Tuning a nanobody loop against CheW

The starting design is a 125-residue nanobody that rests its third binding loop, CDR3, against a surface made mostly of beta strands. The target is CheW, a chemotaxis protein from Alphaproteobacteria.

Target sequence: MNTDSEQVFNEYVTAMVGGQLFGLPIRRVQDVFLPDRLTKVPLASPEIGGLINLRGRIVTLVDLAYRLGLSRRSETSMAIGVELAGESYGLLIDSVGEVMNLDAAALERNPINLDPRLAAVSSGIYRLEEQLLLVLDVDRVLAIDTSAAAA

Starting nanobody: QVQLVESGGGSVQAGGSLRLSCAASGSTSILKAMGWFRQAPGKEREGVAALIISSGSTYYANSVKGRFTVSLDNAKNTVYLQMNSLKPEDTALYYCAASLVIPRRVGYERLYPYWGQGTQVTVSA

Folding the sequences together gives this model.
């Protein structure tokens, strides 16, 4: 009960990936779009979904479901644009949800039993009425090396 | 692809009214929200109004509340901005925009991938 202090709210763009709800901090979101005219990159790591020219800039698409060991639930992917170190990326997702404004005081640490691949990219959770929302750490997602655990 | 075409801009005296229209065409079934933005000379673009297509819920900037009304005609895929009691400060290039994301306020410009060309509104004293 944090009733005597100023409430701090964080805004998240929400997205579904493989049946799991994620929240991306709105300050990290550059764009939300439908990829078109995708160019496959031969010999790229499996998590690279391809390249797209988005209004004059080259955007690398990252297959977030593959990255996290989840199964895609949509034939048509949407993408959330993010940036790291001056490079543009599009995180492929099954669907985008609503913007949520969530109380920072309600953020919890990851549960001990959270799947290790999800735990590696989650900076915390919110308990919603019907499901958990995992707060995505964009920097960790874009750190491409999961090779030690992957088969 | 979604295309948006604005119309209805023009010049009006302070206290007057204008109604802007934005016709949407193409793959409009993917859209979750429509918004109006404006940019006055020398200023940053700002959100004016937003409408959630599924619920009809609306949001407005504080500077236009009570004077502007956004509405949707689903049959024509057209969103409107009724602007009443116009002030010289409302002079701007007005843009219609559409989003794949359900907003919780005006703004969120980066979450709107589809934009019209803009229509000029000029309000003289």
């Amino acid at each position: 009960m944090n009733t005597d202090s100023e409430q701090v709210f964080n805004e998240y763009v929400t997205a579904m990936v493989g049946g799991q709800l994620f929240g991306l901090p709105i300050r990290r979101v550059q764009d939300v779009f439908l990829p078109d005219r995708l160019t496959k990159v031969p010999l790229a790591s499996p998590e690279i979904g391809g390249l797209i020219n988005l209004r004059g800039r080259i955007v690398t698409l990252v297959d977030l479901a593959y990255r996290l060991g989840l199964s895609r639930r949509s034939e048509t992917s949407m993408a959330i644009g993010v940036e790291l170190a001056g490079e543009s990326y599009g995180l492929l997702i099954d669907s985008v949800g609503e913007v949520m404004n969530l109380d920072a005081a309600a953020l919890e640490r990851n549960p001990i039993n959270l799947d290790p691949r999800l735990a590696a990219v989650s900076s915390g959770i919110y308990r919603l009425e019907e499901q958990l929302l995992l707060v995505l750490d964009v920097d960790r997602v874009l750190a491409i090396d999961t090779s030690a655990a992957a088969a | 692809q979604v295309q948006l075409v604005e119309s209805g801009g023009g010049s009006v005296q302070a206290g007057g009214s204008l109604r802007l229209s934005c016709a949407a065409s193409g793959s409009t079934s993917i859209l979750k929200a429509m918004g109006w933005f404006r940019q006055a000379p020398g200023k940053e673009r700002e959100g004016v109004a937003a409408l959630i297509i599924s619920s009809g819920s609306t949001y407005y900037a504080n500077s236009v509340k009570g004077r502007f009304t956004v509405s949707l005609d689903n049959a024509k895929n057209t969103v409107y901005l009724q602007m009443n009691s116009l002030k010289p400060e409302d002079t701007a290039l007005y843009y219609c925009a559409a989003s794949l994301v359900i907003p919780r306020r005006v703004g969120y410009e980066r979450l709107y991938p589809y934009w019209g060309q803009g229509t000029q509104v000029t309000v003289s004293a």

All structures and outcomes here come from computed predictions, not from measurements. Residues are numbered sequentially along each chain, without an antibody numbering scheme.

Binder L100 and V101 cover a hydrophobic patch around target V32, and binder I102 pairs its backbone with that of target V99. Further along the loop, R105 and Y108 converge on target E11, while binder R110 reaches the target's backbone. Each step makes replacements in the template, meaning the best nanobody so far.

The first step is Y108S. The tyrosine hydrogen-bonds to target E11 and lies against E11, I26 and V99. Predicted affinity decreases sharply, and the variant has no reliable bound position. Serine keeps a hydroxyl, but is probably too short to reach the glutamate or fill the ring's space.

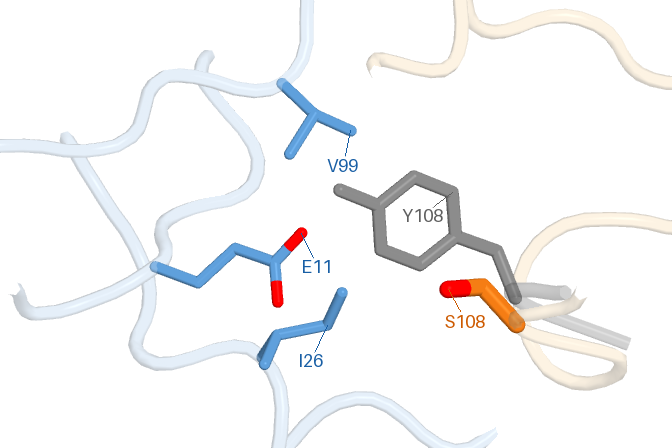
Y108S beside target E11, I26 and V99, with the old side chain in gray, the new one in orange and target residues in blue. Throughout, dashed lines are the polar contacts of just the one model drawn; some don't hold up in repeat predictions, and the text doesn't count them.

Next, Y108L is paired with L111K, changing the same tyrosine and a leucine that rests on target V13. The pair underperforms badly in silico and cannot be placed with confidence. Losing the ring and bringing a charge to a greasy surface could each be responsible.

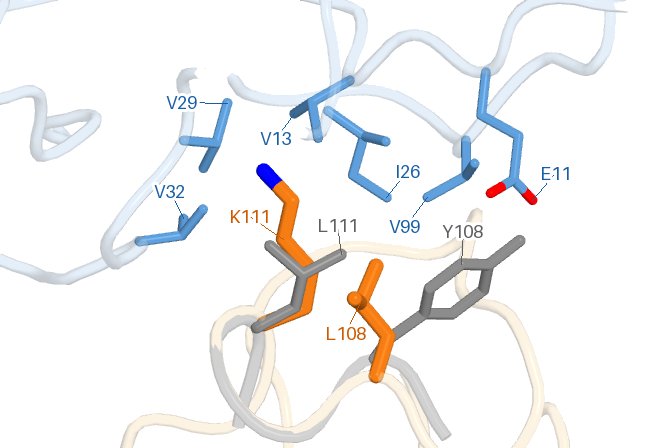
Y108L and L111K overlaid on the template's pose, near target E11, V13, I26 and V99.

R110E reverses the charge of an arginine that hydrogen-bonds to the backbone of target I26 and V29 and leans on Q30. This is predicted to destabilize the complex. The glutamate only grazes that region, probably because it cannot donate hydrogen bonds to backbone carbonyls.

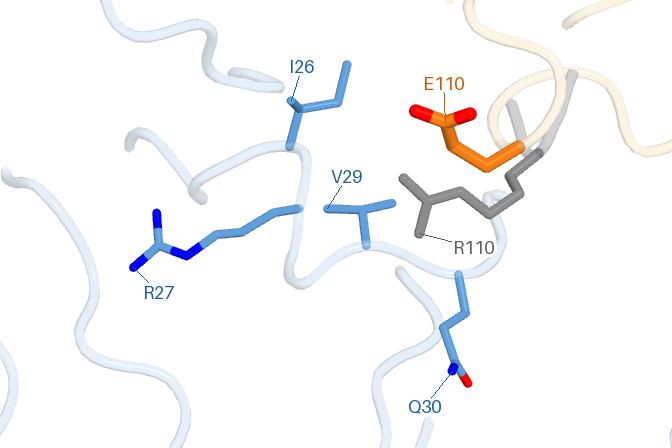
R110E with target I26, R27, V29 and Q30.

L111P puts proline in place of the leucine against target V13. The variant underperforms by a wide margin in silico, with no dependable binding geometry. Proline may both give up hydrophobic contact and distort the loop.

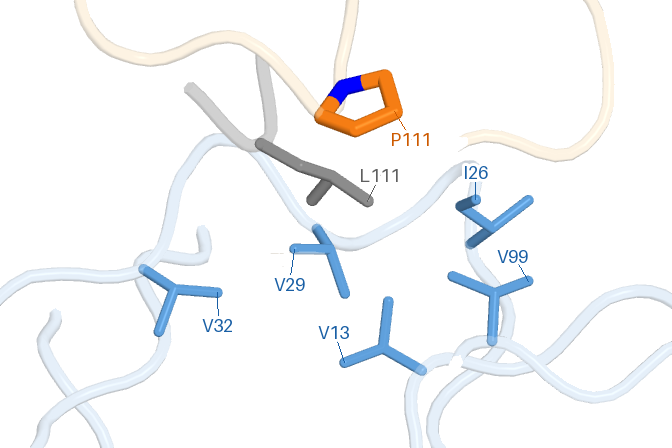
L111P with target V13, I26, V29, V32 and V99.

Y108W and Y114P come together, replacing the tyrosine bonded to target E11 and another that just brushes target L34. Predicted affinity decreases steeply, and the modelled placement is uncertain. Tryptophan may be too bulky for the site, though the proline could equally be the cause.

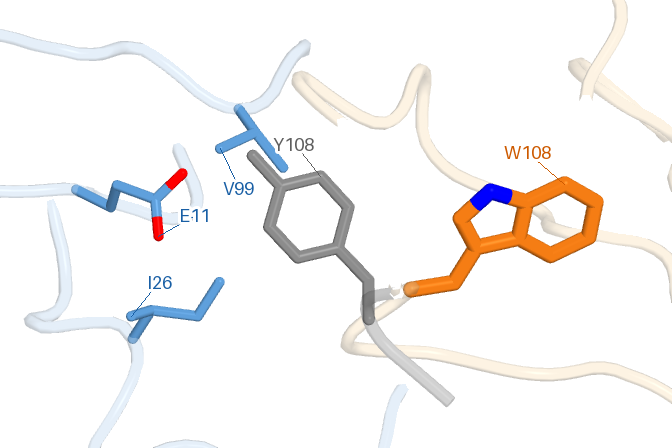
Y108W overlaid on the template's pose, near target E11, I26 and V99.

L100V shortens the leucine that spans target V32, F33, L34 and M78. It underperforms the template in silico. Valine keeps target V32 and M78 but loses F33 and L34, suggesting that this patch calls for reach as well as hydrophobicity.

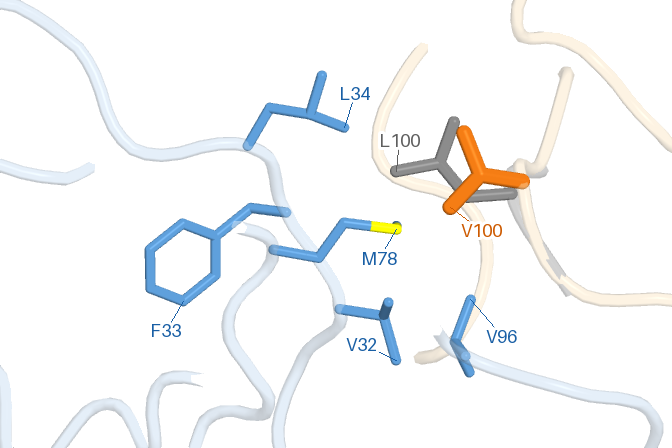
L100V with target V32, F33, L34 and M78.

R105L replaces the arginine that forms a salt bridge with target E11. The change is predicted to destabilize the complex greatly. Leucine finds no lasting contact, and binder Y108 comes away from target V99, so the salt bridge may also help position the neighbouring part of the loop.

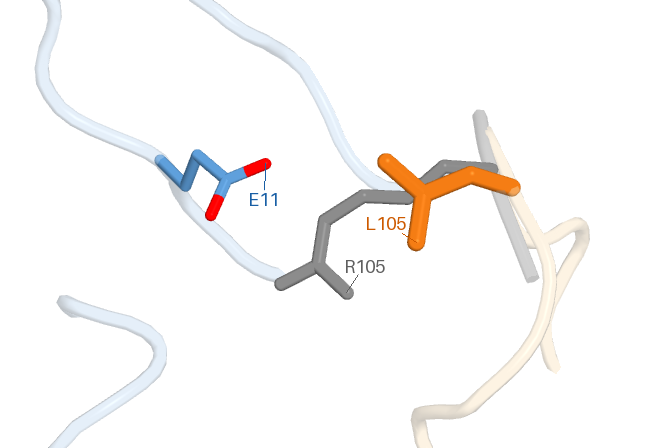
R105L with target E11.

R104Y puts an aromatic ring where an arginine lies against target V99. Predicted affinity increases, and this variant becomes the template. The tyrosine hydrogen-bonds to target E11 and fits against E11, V99 and N101, while binder I102 gains a backbone hydrogen bond with target G97. A ring tipped with a hydroxyl seems well suited to a site that is partly greasy and partly acidic.

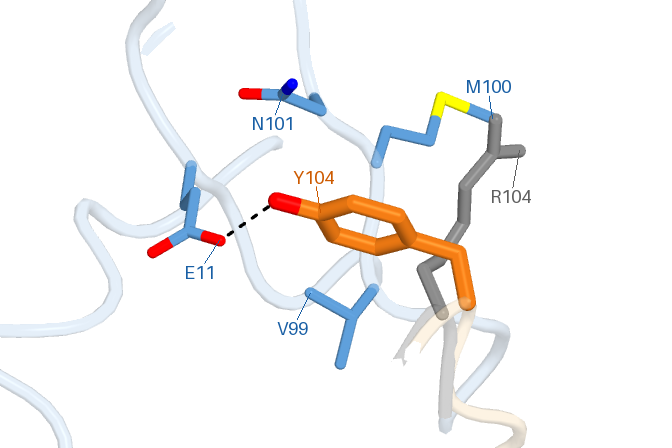
R104Y with target E11, V99, M100 and N101.

With Y104 carried forward, the next step combines V101Y and Y108M. The valine touches target V32, V96 and E98, and the tyrosine still meets target E11, I26 and V99. In silico the combination underperforms severely, leaving no trustworthy bound arrangement. Crowding at binder position 101 and the loss of the ring and hydroxyl at 108 are both plausible causes.

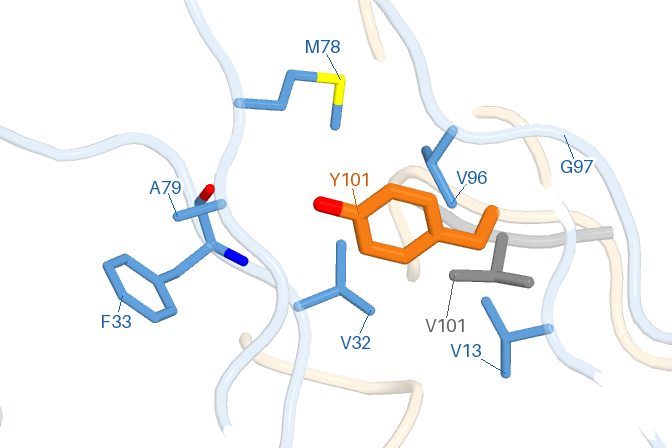
V101Y overlaid on the template's pose, near target V32, F33, M78 and V96.

R110L sets a hydrophobic side chain where the arginine bonds to the backbone of target I26 and V29. A large decrease in predicted affinity follows. Leucine merely skims target V29, Q30 and D31. Like glutamate, it has no side-chain hydrogen-bond donor, which appears to be what this backbone needs.

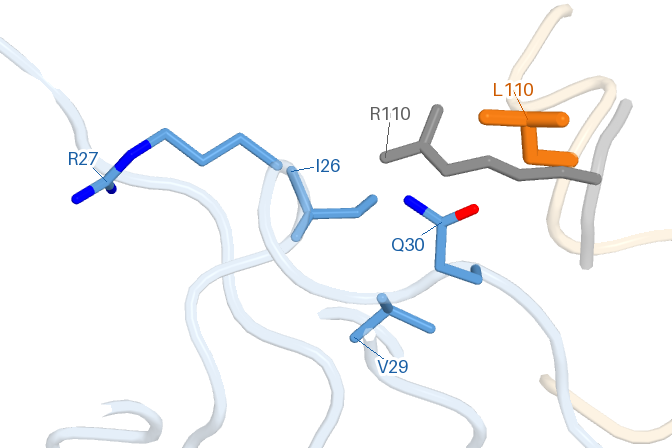
R110L with target I26, R27, V29 and Q30.

L100V is now tried on the Y104 template, where the leucine contacts target V32, F33 and M78. Here it is predicted to destabilize the complex strongly. Valine retains only target M78, binder I102 loses its bond to target G97, and binder R110 slips off target Q30. The shorter side chain may unsettle the seating of the whole loop.

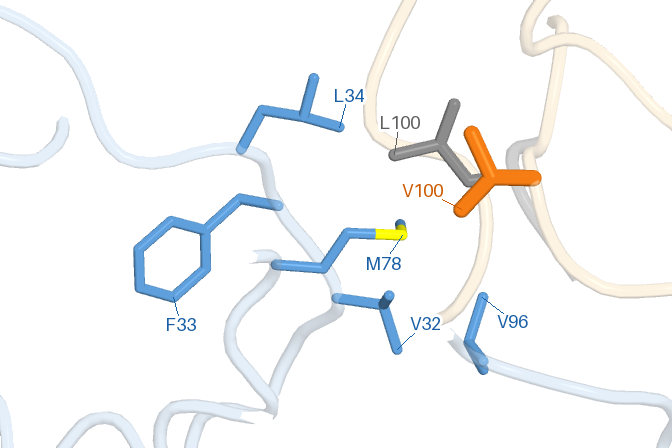
L100V with target V32, F33, M78 and V96.

Y108W with L111A enlarges the ring beside target E11 and trims the leucine on target V13. The variant falls far behind the template in silico, and no convincing binding mode emerges. Either a poorly fitting tryptophan or a gap left by alanine could explain it.

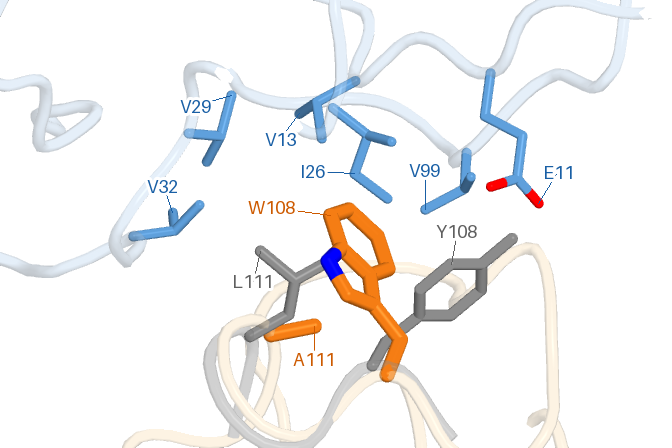
Y108W and L111A overlaid on the template's pose, near target E11, V13, I26 and V99.

Y104E exchanges the tyrosine touching target E11, V99 and N101 for an acid. Predicted affinity drops substantially. The glutamate contacts target N101 and hydrogen-bonds to its backbone, but sits close to the negative charge of target E11. Repulsion and the missing ring probably outweigh the new bond.

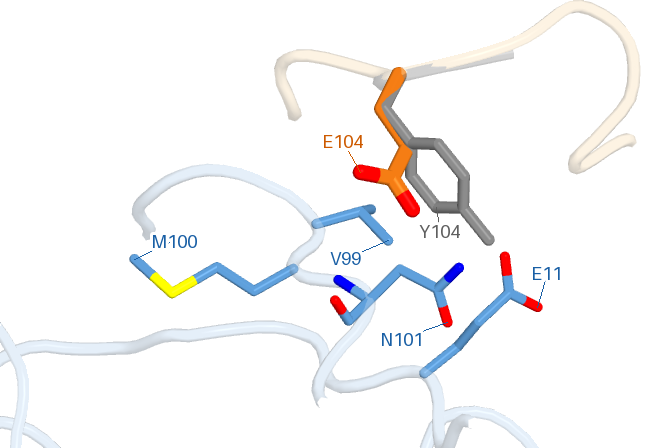
Y104E with target E11, V99, M100 and N101.

A33I changes a CDR1 alanine with no persistent target contact, while Y104R restores arginine in place of the tyrosine bonded to target E11. Together they underperform heavily in silico. The isoleucine makes no lasting contact either. The arginine forms a salt bridge with target E98, but binder V101 and I102 lose their contact with that glutamate, and the backbone bond to target G97 disappears. Undoing R104Y probably accounts for part of the loss, and A33I may add to it indirectly.

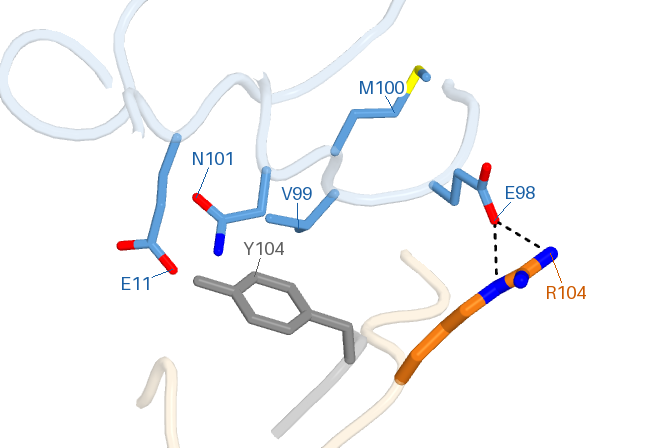
Y104R with target E11, E98, V99 and N101.

Y104R is then combined with Y108I, replacing both tyrosines that hydrogen-bond to target E11. The complex is predicted to be much less stable. Arginine bridges to target E98 and touches V99, while isoleucine keeps only target I26. Binder I102 loses its bond to target G97, and binder L111 leaves target V13. The added salt bridge apparently cannot make up for the rings.

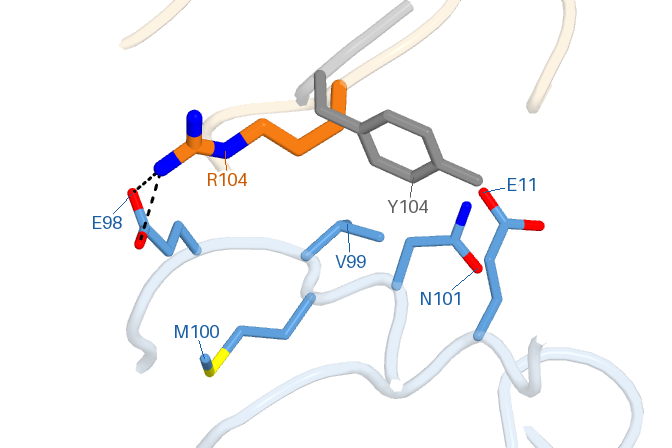
Y104R among target E11, E98, V99, M100 and N101.

P103L replaces a proline that makes only glancing contact with target V99. The variant outperforms the template in silico and takes its place. Leucine touches that valine just as lightly, so the contacts do not explain the gain. A less constrained backbone is one possibility.

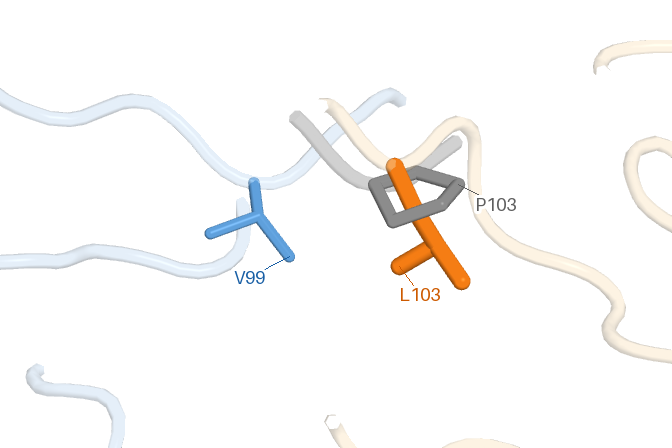
P103L with target V99.

On the template carrying L103 and Y104, R110N is paired with P113A. The arginine bonds to the backbone of target I26 and V29, and the proline grazes target V32. The pair is predicted to stabilize the complex, and both replacements are kept. Asparagine hydrogen-bonds to the backbone of target V29 and Q30, while alanine stays at the fringe of target V32. This fits the idea that binder position 110 needs a donor more than a charge, although the gain cannot be assigned to either replacement alone.

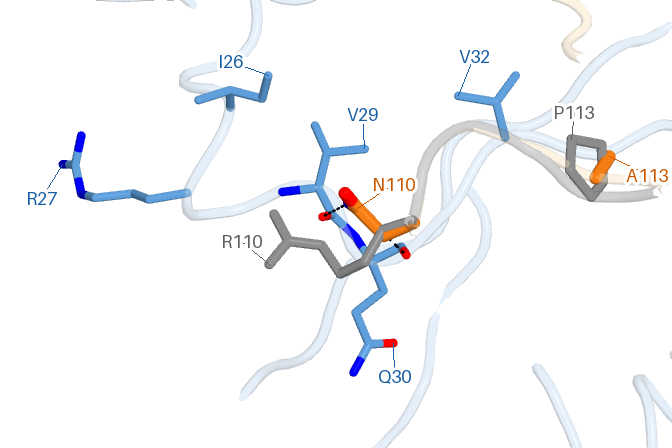
R110N and P113A with target I26, V29, Q30 and V32.

The best design overall carries P103L, R104Y, R110N and P113A. It far outperforms the starting nanobody in silico, and its interface is predicted with confidence.

Final nanobody: QVQLVESGGGSVQAGGSLRLSCAASGSTSILKAMGWFRQAPGKEREGVAALIISSGSTYYANSVKGRFTVSLDNAKNTVYLQMNSLKPEDTALYYCAASLVILYRVGYENLYAYWGQGTQVTVSA

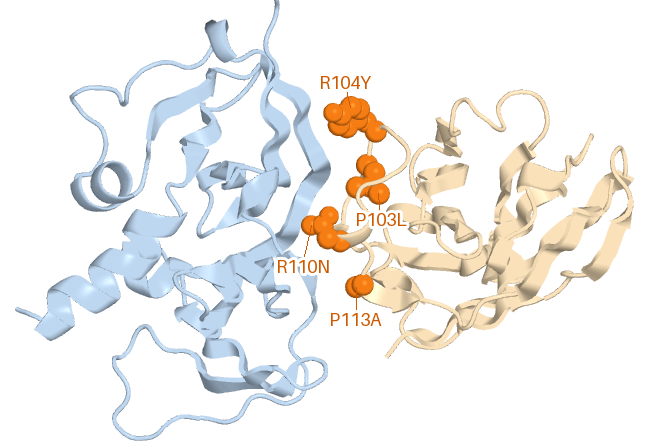
The whole final complex, with CheW in pale blue, the nanobody in pale orange and the side chains that differ from the start as orange spheres.

The predictions favor a CDR3 that pairs the backbone of I102 with target G97 and V99 and supports it with hydrophobic side chains. Binder position 100 does better with leucine's reach over target V32, F33 and M78, while binder V101 and L111 cover nearby target valines. Target E11 is the polar hub, best met by the binder's tyrosines at 104 and 108 and its arginine at 105. Binder position 110 appears to need a hydrogen-bond donor for the backbone around target V29, and the prolines at binder positions 103 and 113 can be given up.

The predictions disfavor an acid at binder position 104, a side chain without a donor at 110, a shorter one at 100, proline at 111 and loss of the salt bridge at 105. Every variant lacking binder Y108 also fares far worse in silico, although only serine is tried on its own, so that tyrosine is best left in place.